The target is the DNA repair protein RadC, from Pseudomonadota, possibly just one domain of it.

Target sequence: MASAAQVLAEAMRAIDVRYPTGTIFESSEVSGEFFRAKLAGRDREVFAVAFLNNQNQLIAYEEIFAGSVNSVEVHPREIVRAAMRLNAAAVILSHNHPSFTPKPSKADNTITVRIKDALQLVEVRLLDHIIVAGNETTSLAQLGHINNRG

Starting minibinder: SALKEEIITIMTRIVELLMRYKTASAGEKRAIDAELRTALRRLEAAMQKVDPGVDLRDEPGIFEGSGDEHEPKAARVLARMRRLVRKYAAKL

Co-folded model of the target and the binder:
Amino acid sequence: MASAAQVLAEAMRAIDVRYPTGTIFESSEVSGEFFRAKLAGRDREVFAVAFLNNQNQLIAYEEIFAGSVNSVEVHPREIVRAAMRLNAAAVILSHNHPSFTPKPSKADNTITVRIKDALQLVEVRLLDHIIVAGNETTSLAQLGHINNRG
Amino acid sequence: SALKEEIITIMTRIVELLMRYKTASAGEKRAIDAELRTALRRLEAAMQKVDPGVDLRDEPGIFEGSGDEHEPKAARVLARMRRLVRKYAAKL
């Protein structure tokens, strides 16, 4: 009988086949597909981060915060800490809306700017924030909600 | 490693202090400046342990040069932290 560790390792390998380390995040369409696969169908709000190197290749995926009635308790310091631990050059943020509402809230925009500002202090780029609502995704970058110095 | 974790903890604290600084009152800015000074000294000491060949002692301290009349200490701390981060990343 397989151990609990073996079962977990096999599940992780199945997920990693779909999105291996080195996957290139070259467009909001690629990012949307990635995060939809990770976050669609979750029954709670999950806030996740893809950490990328200088070539926009995936080096790690982390779910930083999970489920609460007050889903806006995302703390930029935890993302900064992870980025430094992983030596990331850039990040893409994502969270799901269990309500299936794809439109970004004002709180979504506010936390995105706070995270961007914090990451800039350690010279990590925030490239996008993807909202997953069922089968739909919304890119805050495509909506012009992420200020790229302009 | 414990030293890498220490460095990340210190840098995370500096980031938090710099983010608070933007909206801080004059009194709060003075308190934050004091914490930034301590945090930067700890960061420099930790970085010296990581790479003893890194020359950190030829840069002026953020507290030298003009103790009474100088630009915001937060801007100098940010510049210094970024230089240290770049030097640390180069060791990877």
């Amino acid at each position: 009988m397989a151990s609990a560790a073996q079962v977990l390792a096999e599940a992780m390998r199945a997920i990693d086949v779909r999105y291996p380390t080195g996957t290139i995040f070259e467009s909001s369409e690629v990012s949307g597909e990635f995060f939809r696969a990770k976050l669609a169908g979750r029954d709670r709000e999950v806030f996740a981060v893809a950490f990328l190197n200088n070539q926009n290749q995936l080096i790690a995926y982390e779910e930083i915060f999970a489920g609460s009635v007050n889903s806006v308790e995302v703390h930029p310091r935890e993302i900064v800490r992870a980025a430094m631990r992983l030596n990331a050059a850039a990040v893409i943020l994502s969270h799901n809306h269990p309500s299936f509402t794809p439109k970004p809230s004002k709180a979504d925009n506010t936390i995105t700017v706070r995270i961007k500002d914090a990451l800039q202090l350690v010279e990590v780029r925030l490239l996008d924030h993807i909202i997953v609502a069922g089968n739909e995704t919304t890119s805050l970058a495509q909506l012009g909600h992420i200020n790229n110095r302009g | 490693s414990a030293l890498k974790e220490e460095i990340i903890t210190i840098m995370t604290r500096i980031v938090e202090l710099l983010m608070r600084y933007k909206t801080a009152s004059a009194g709060e800015k003075r308190a934050i400046d004091a914490e930034l000074r301590t945090a930067l000294r700890r960061l420099e000491a930790a970085m010296q342990k990581v790479d003893p060949g890194v020359d950190l002692r030829d840069e002026p301290g953020i507290f030298e040069g003009s103790g009474d009349e100088h630009e915001p200490k937060a801007a100098r701390v940010l510049a210094r932290m970024r230089r240290l981060v770049r030097k640390y990343a180069a060791k990877l």

All structures and binding effects here are predictions from modelled interfaces, and none has been measured.

My guess, going by the prediction, is that L18Y+K22N greatly weakens binding relative to the starting design. Both positions lie on the binder's first helix. The new tyrosine rests against the target's L121, as the leucine did, but the short, neutral asparagine loses the salt bridge that K22 made with the target's D117. That lost charge pair is a plausible cause, though this variant can't separate the two replacements.

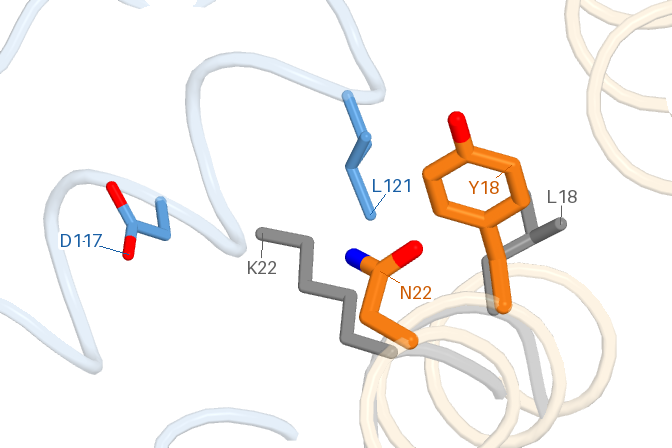
L18Y+K22N beside the target's D117 and L121, with old side chains in gray, new ones in orange and target residues in blue. In every panel, a dashed line is a polar contact in that particular model; the description keeps to bonds found in a majority of the models.

The E69A change is predicted to be neutral for binding. This position on the binder's third helix has no lasting contact with the target as either glutamate or alanine. Elsewhere, the binder's M19 picks up a contact with the target's R114, to no evident benefit. The starting design remains the best design so far.

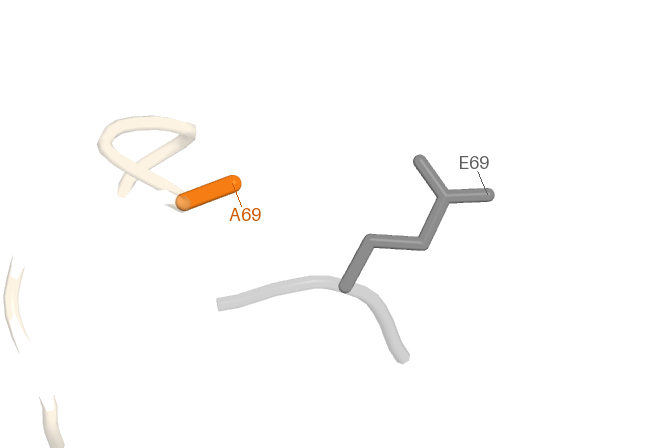
E69A, with the old binder laid onto the new pose and no target residue close enough to draw.

In modelled binding, the R86E variant falls far short of the best design so far. The binder's R86, on the third helix, forms a salt bridge with E123 in a target loop, and glutamate loses it. The binder's R82 takes up a salt bridge with E123 instead, but gives up its hydrogen bond to the backbone of the target's L121. Putting a negative charge near an acidic target residue probably adds to the cost.

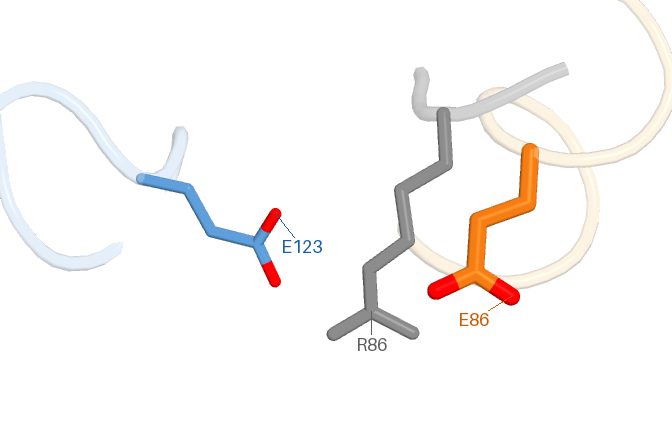
R86E and the target's E123.

I expect V15I+E16Y to weaken binding severely. In the starting design, the binder's V15 nestles among the target's V80, A118 and L121, while its neighbor E16 lies against the target's R77 and forms a salt bridge with it. The variant can't be placed on the target reliably, so there are no new contacts to read. Isoleucine may crowd a snug hydrophobic site, tyrosine can't supply the negative charge, and either could be responsible.

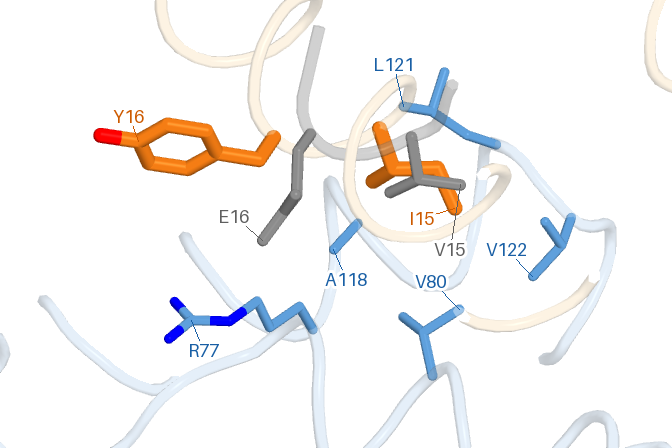
V15I+E16Y with the target's R77, V80, A118, L121 and V122.

The V15F+E16W change is predicted to hurt binding badly. Again the model finds no convincing way to dock the binder. Two large aromatic groups replace the small valine and the acidic partner of the target's R77, so the same suspects apply: too much bulk, a missing salt bridge, or both.

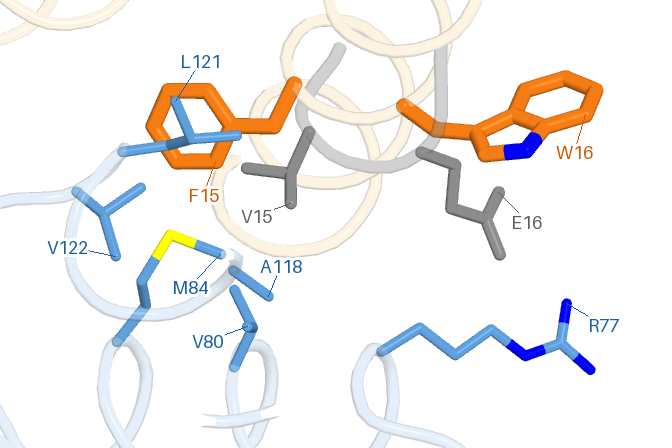
V15F+E16W laid onto the earlier design's pose, with the target's R77, V80, M84, A118, L121 and V122.

The K4R+T9L variant's predicted binding underperforms the best design so far. Near the start of the first helix, K4 leans on the target's R85 and hydrogen bonds to its backbone. Arginine keeps both interactions and adds a hydrogen bond to the backbone of the target's M84. Leucine, however, lacks the hydroxyl of T9, so it loses the hydrogen bond to the target's R81 and only grazes that residue. This loss may outweigh the gain, although neither replacement is tested alone.

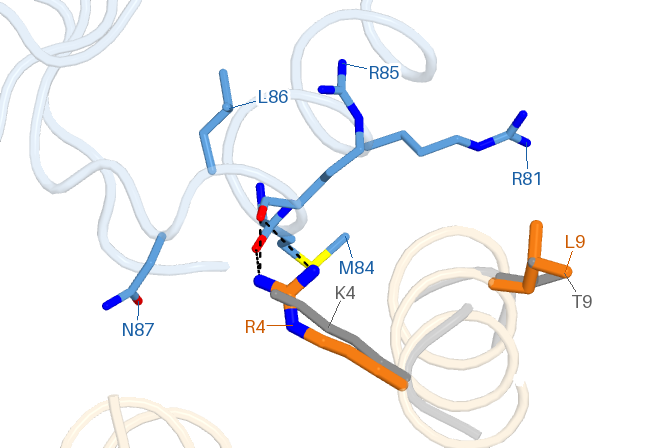
K4R+T9L with the target's R81, M84, R85, L86 and N87.

My reading of the prediction is that M11V+V15F sharply weakens binding. The binder's M11 normally sits against the target's M84, and valine has less reach, while phenylalanine needs much more room than V15. No trustworthy binding arrangement emerges. This time the binder's E16 is intact, so losing its charge can't be the explanation. Every variant that enlarges V15 has fared very poorly, which suggests a tight site, but each carries a second replacement.

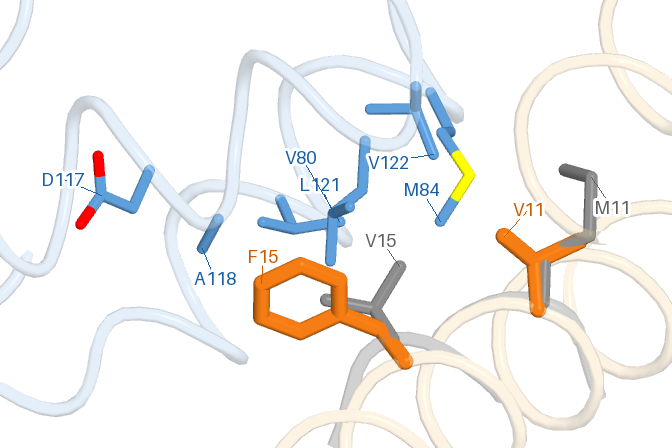
M11V+V15F laid onto the earlier design's pose, with the target's V80, M84, D117, A118, L121 and V122.

The M19V change hurts computed binding by a wide margin. The long, flexible methionine on the binder's first helix spreads across D117, A118 and L121 on a target helix, whereas valine reaches only A118. Since this replacement comes alone, the lesson is cleaner: being hydrophobic doesn't seem to be enough here, and the side chain probably needs length too.

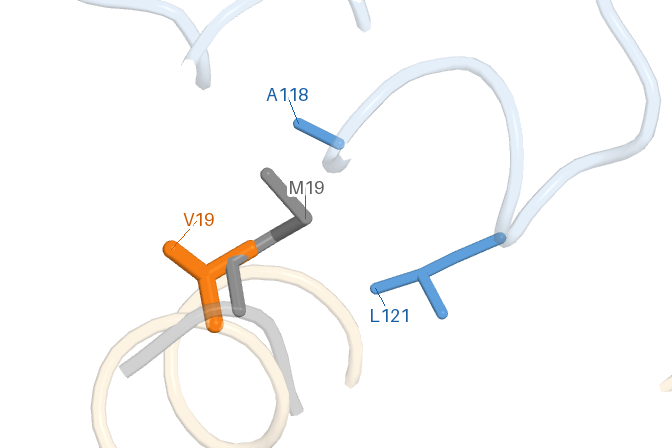
M19V, with the old binder laid onto the new pose beside the target's A118 and L121.

The T12W variant is expected to bind less well than the best design so far. Threonine touches only the target's R77, while tryptophan covers P76, R77 and V80. Its neighbors on the binder pay for this: V15 loses the target's V80, and E16 loses both its packing and its salt bridge with R77. The big ring appears to displace interactions worth more than those it adds.

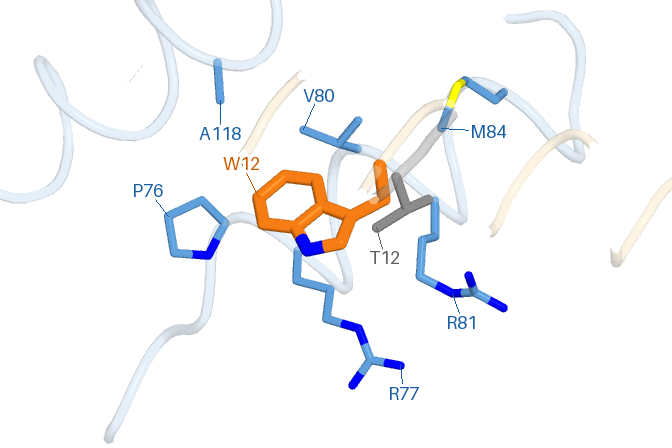
T12W with the target's P76, R77, V80, R81, M84 and A118.

Going by the model, my guess is that R20A+A89N strengthens binding. Position 20 on the first helix makes no steady contact before or after. At the end of the third helix, A89 only brushes the target's loop residue N87, and the asparagine's amide now hydrogen bonds to it. Nearby, the binder's V85 gains a contact with the target's V122, and the binder's Y88 settles against the target's M84 and hydrogen bonds to its backbone. The binder's R82 does lose its bond to the target's L121 backbone.

A better-anchored third helix could explain the gain, though R20A may contribute too. Both replacements are carried forward in the new best design so far.

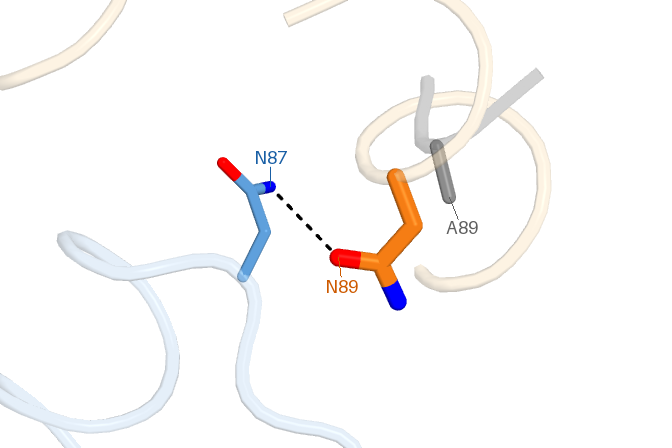
A89N and the target's N87.

The L18Y change, now on its own, is neutral for predicted binding. Tyrosine keeps the leucine's contact with the target's L121, but the binder shifts. Its A79 meets the target's E123, its R82 trades the target's Q120 backbone and E123 for M84 and N87, and its V85 leaves the target's V122. These exchanges seem to balance, and the leucine stays. The result points toward K22N as the trouble in the earlier pair, although the surrounding design has changed since then.

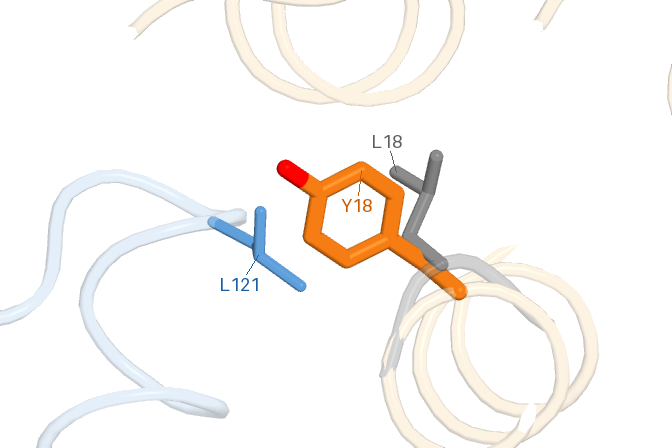
L18Y and the target's L121.

The V85I variant's modelled binding trails the best design so far. On the binder's third helix, isoleucine keeps the valine's contact with the target's V122 and also reaches M84, while the binder's R82 regains its bond to the target's L121 backbone. But the binder's Y88 loses both its interactions with M84, and its K4 no longer packs against the target's R85. As with T12W, a larger side chain seems to gain ground at other residues' expense.

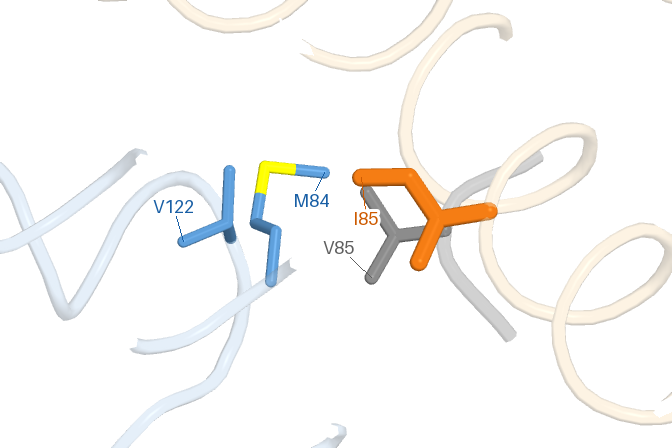
The binder's V85I with the target's M84 and V122.

From the prediction, I expect E44Q to strengthen binding. The position is on the binder's second helix, and neither side chain holds a contact with the target. The differences appear on the third helix, where L78 gains the target's V122, A79 gains E123 and R82 gains M84. Meanwhile R82 lets go of the target's Q120 backbone and E123, and the binder's V85 loses V122. The contacts don't explain why removing this distant charge helps. E44Q is carried forward into the best design so far.

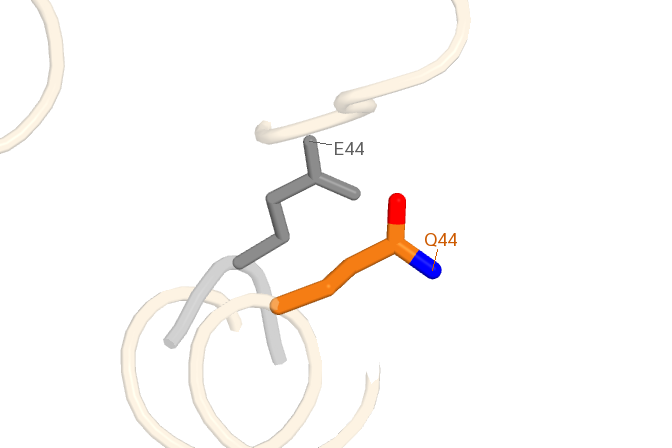
E44Q, with no target residue close enough to draw.

The R83L change is computed to be neutral for binding. The binder's R83, on the third helix, lies against the target's E123 and forms a salt bridge with it, and leucine retains neither interaction. Salt bridges exposed to water can be worth little, which may be the case here. Unlike R86E, this replacement also removes a positive charge without introducing a negative one. The arginine stays.

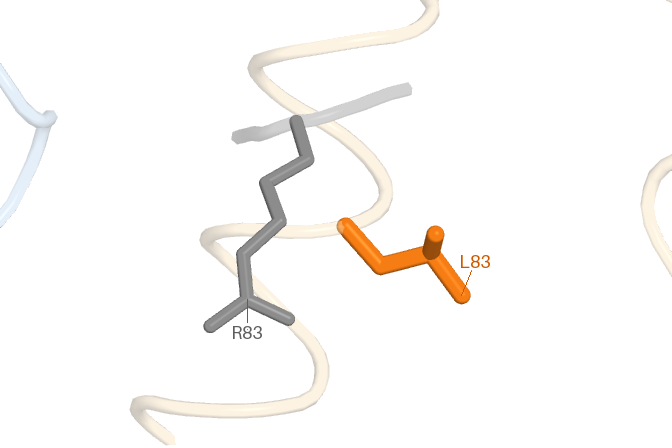
R83L, with the old binder laid onto the new pose and no target residue close enough to draw.

The K4Y+I8M variant's predicted binding underperforms the best design so far. Tyrosine hydrogen bonds to the backbone of the target's M84 but gives up both of the lysine's interactions with the target's R85. The binder's I8 fits against the target's R81, M84 and R85, whereas methionine touches only M84. The binder's N89 also stops packing against the target's N87. A looser hold on this end of the target helix is the likely cause, with neither replacement singled out.

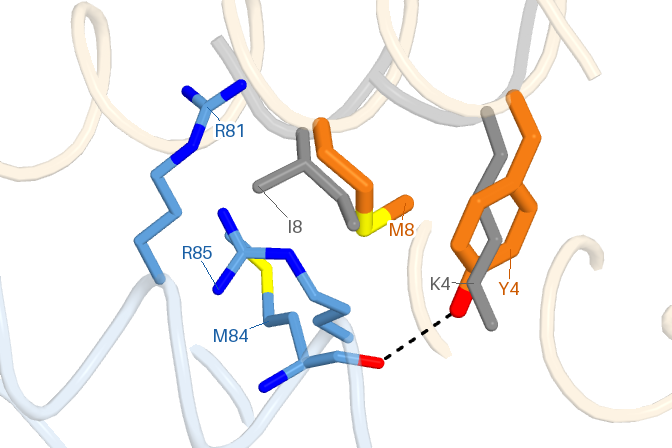
K4Y+I8M with the target's R81, M84 and R85.

The best design overall carries R20A+E44Q+A89N. It has a confidently modelled interface and is predicted to bind far better than the starting design.

Final sequence: SALKEEIITIMTRIVELLMAYKTASAGEKRAIDAELRTALRRLQAAMQKVDPGVDLRDEPGIFEGSGDEHEPKAARVLARMRRLVRKYNAKL

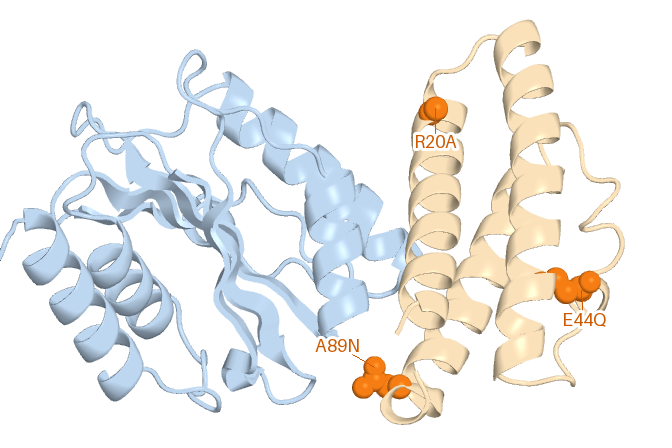
The whole final complex, with the target in pale blue, the binder in pale orange and the side chains that differ from the start as orange spheres.

For this target, the predictions favor a closely fitted hydrophobic strip along the binder's first helix. I8 and M11 cover the target's M84, a compact V15 sits among V80, A118 and L121, and a long M19 spans D117, A118 and L121. Binder position 18 accepts leucine or tyrosine. Around that strip, the favored designs keep K4 by the target's R85, T9 bonded to R81, and a small T12 and an acidic E16 by R77. K22 is prudent to keep, although its salt bridge is absent from the final model.

On the binder's third helix, the predictions favor L78 against the target's L121 and V122, R82 against M84 and V122, and a polar N89 beside N87. They also prefer arginine to glutamate at binder position 86, which ends up bonded to the target's A88 backbone, while the charge at 83 seems dispensable. Away from the interface, glutamine is favored at 44. The things to avoid are a negative charge at 86, a short side chain at 19, and extra bulk at 12, 85 and probably 15.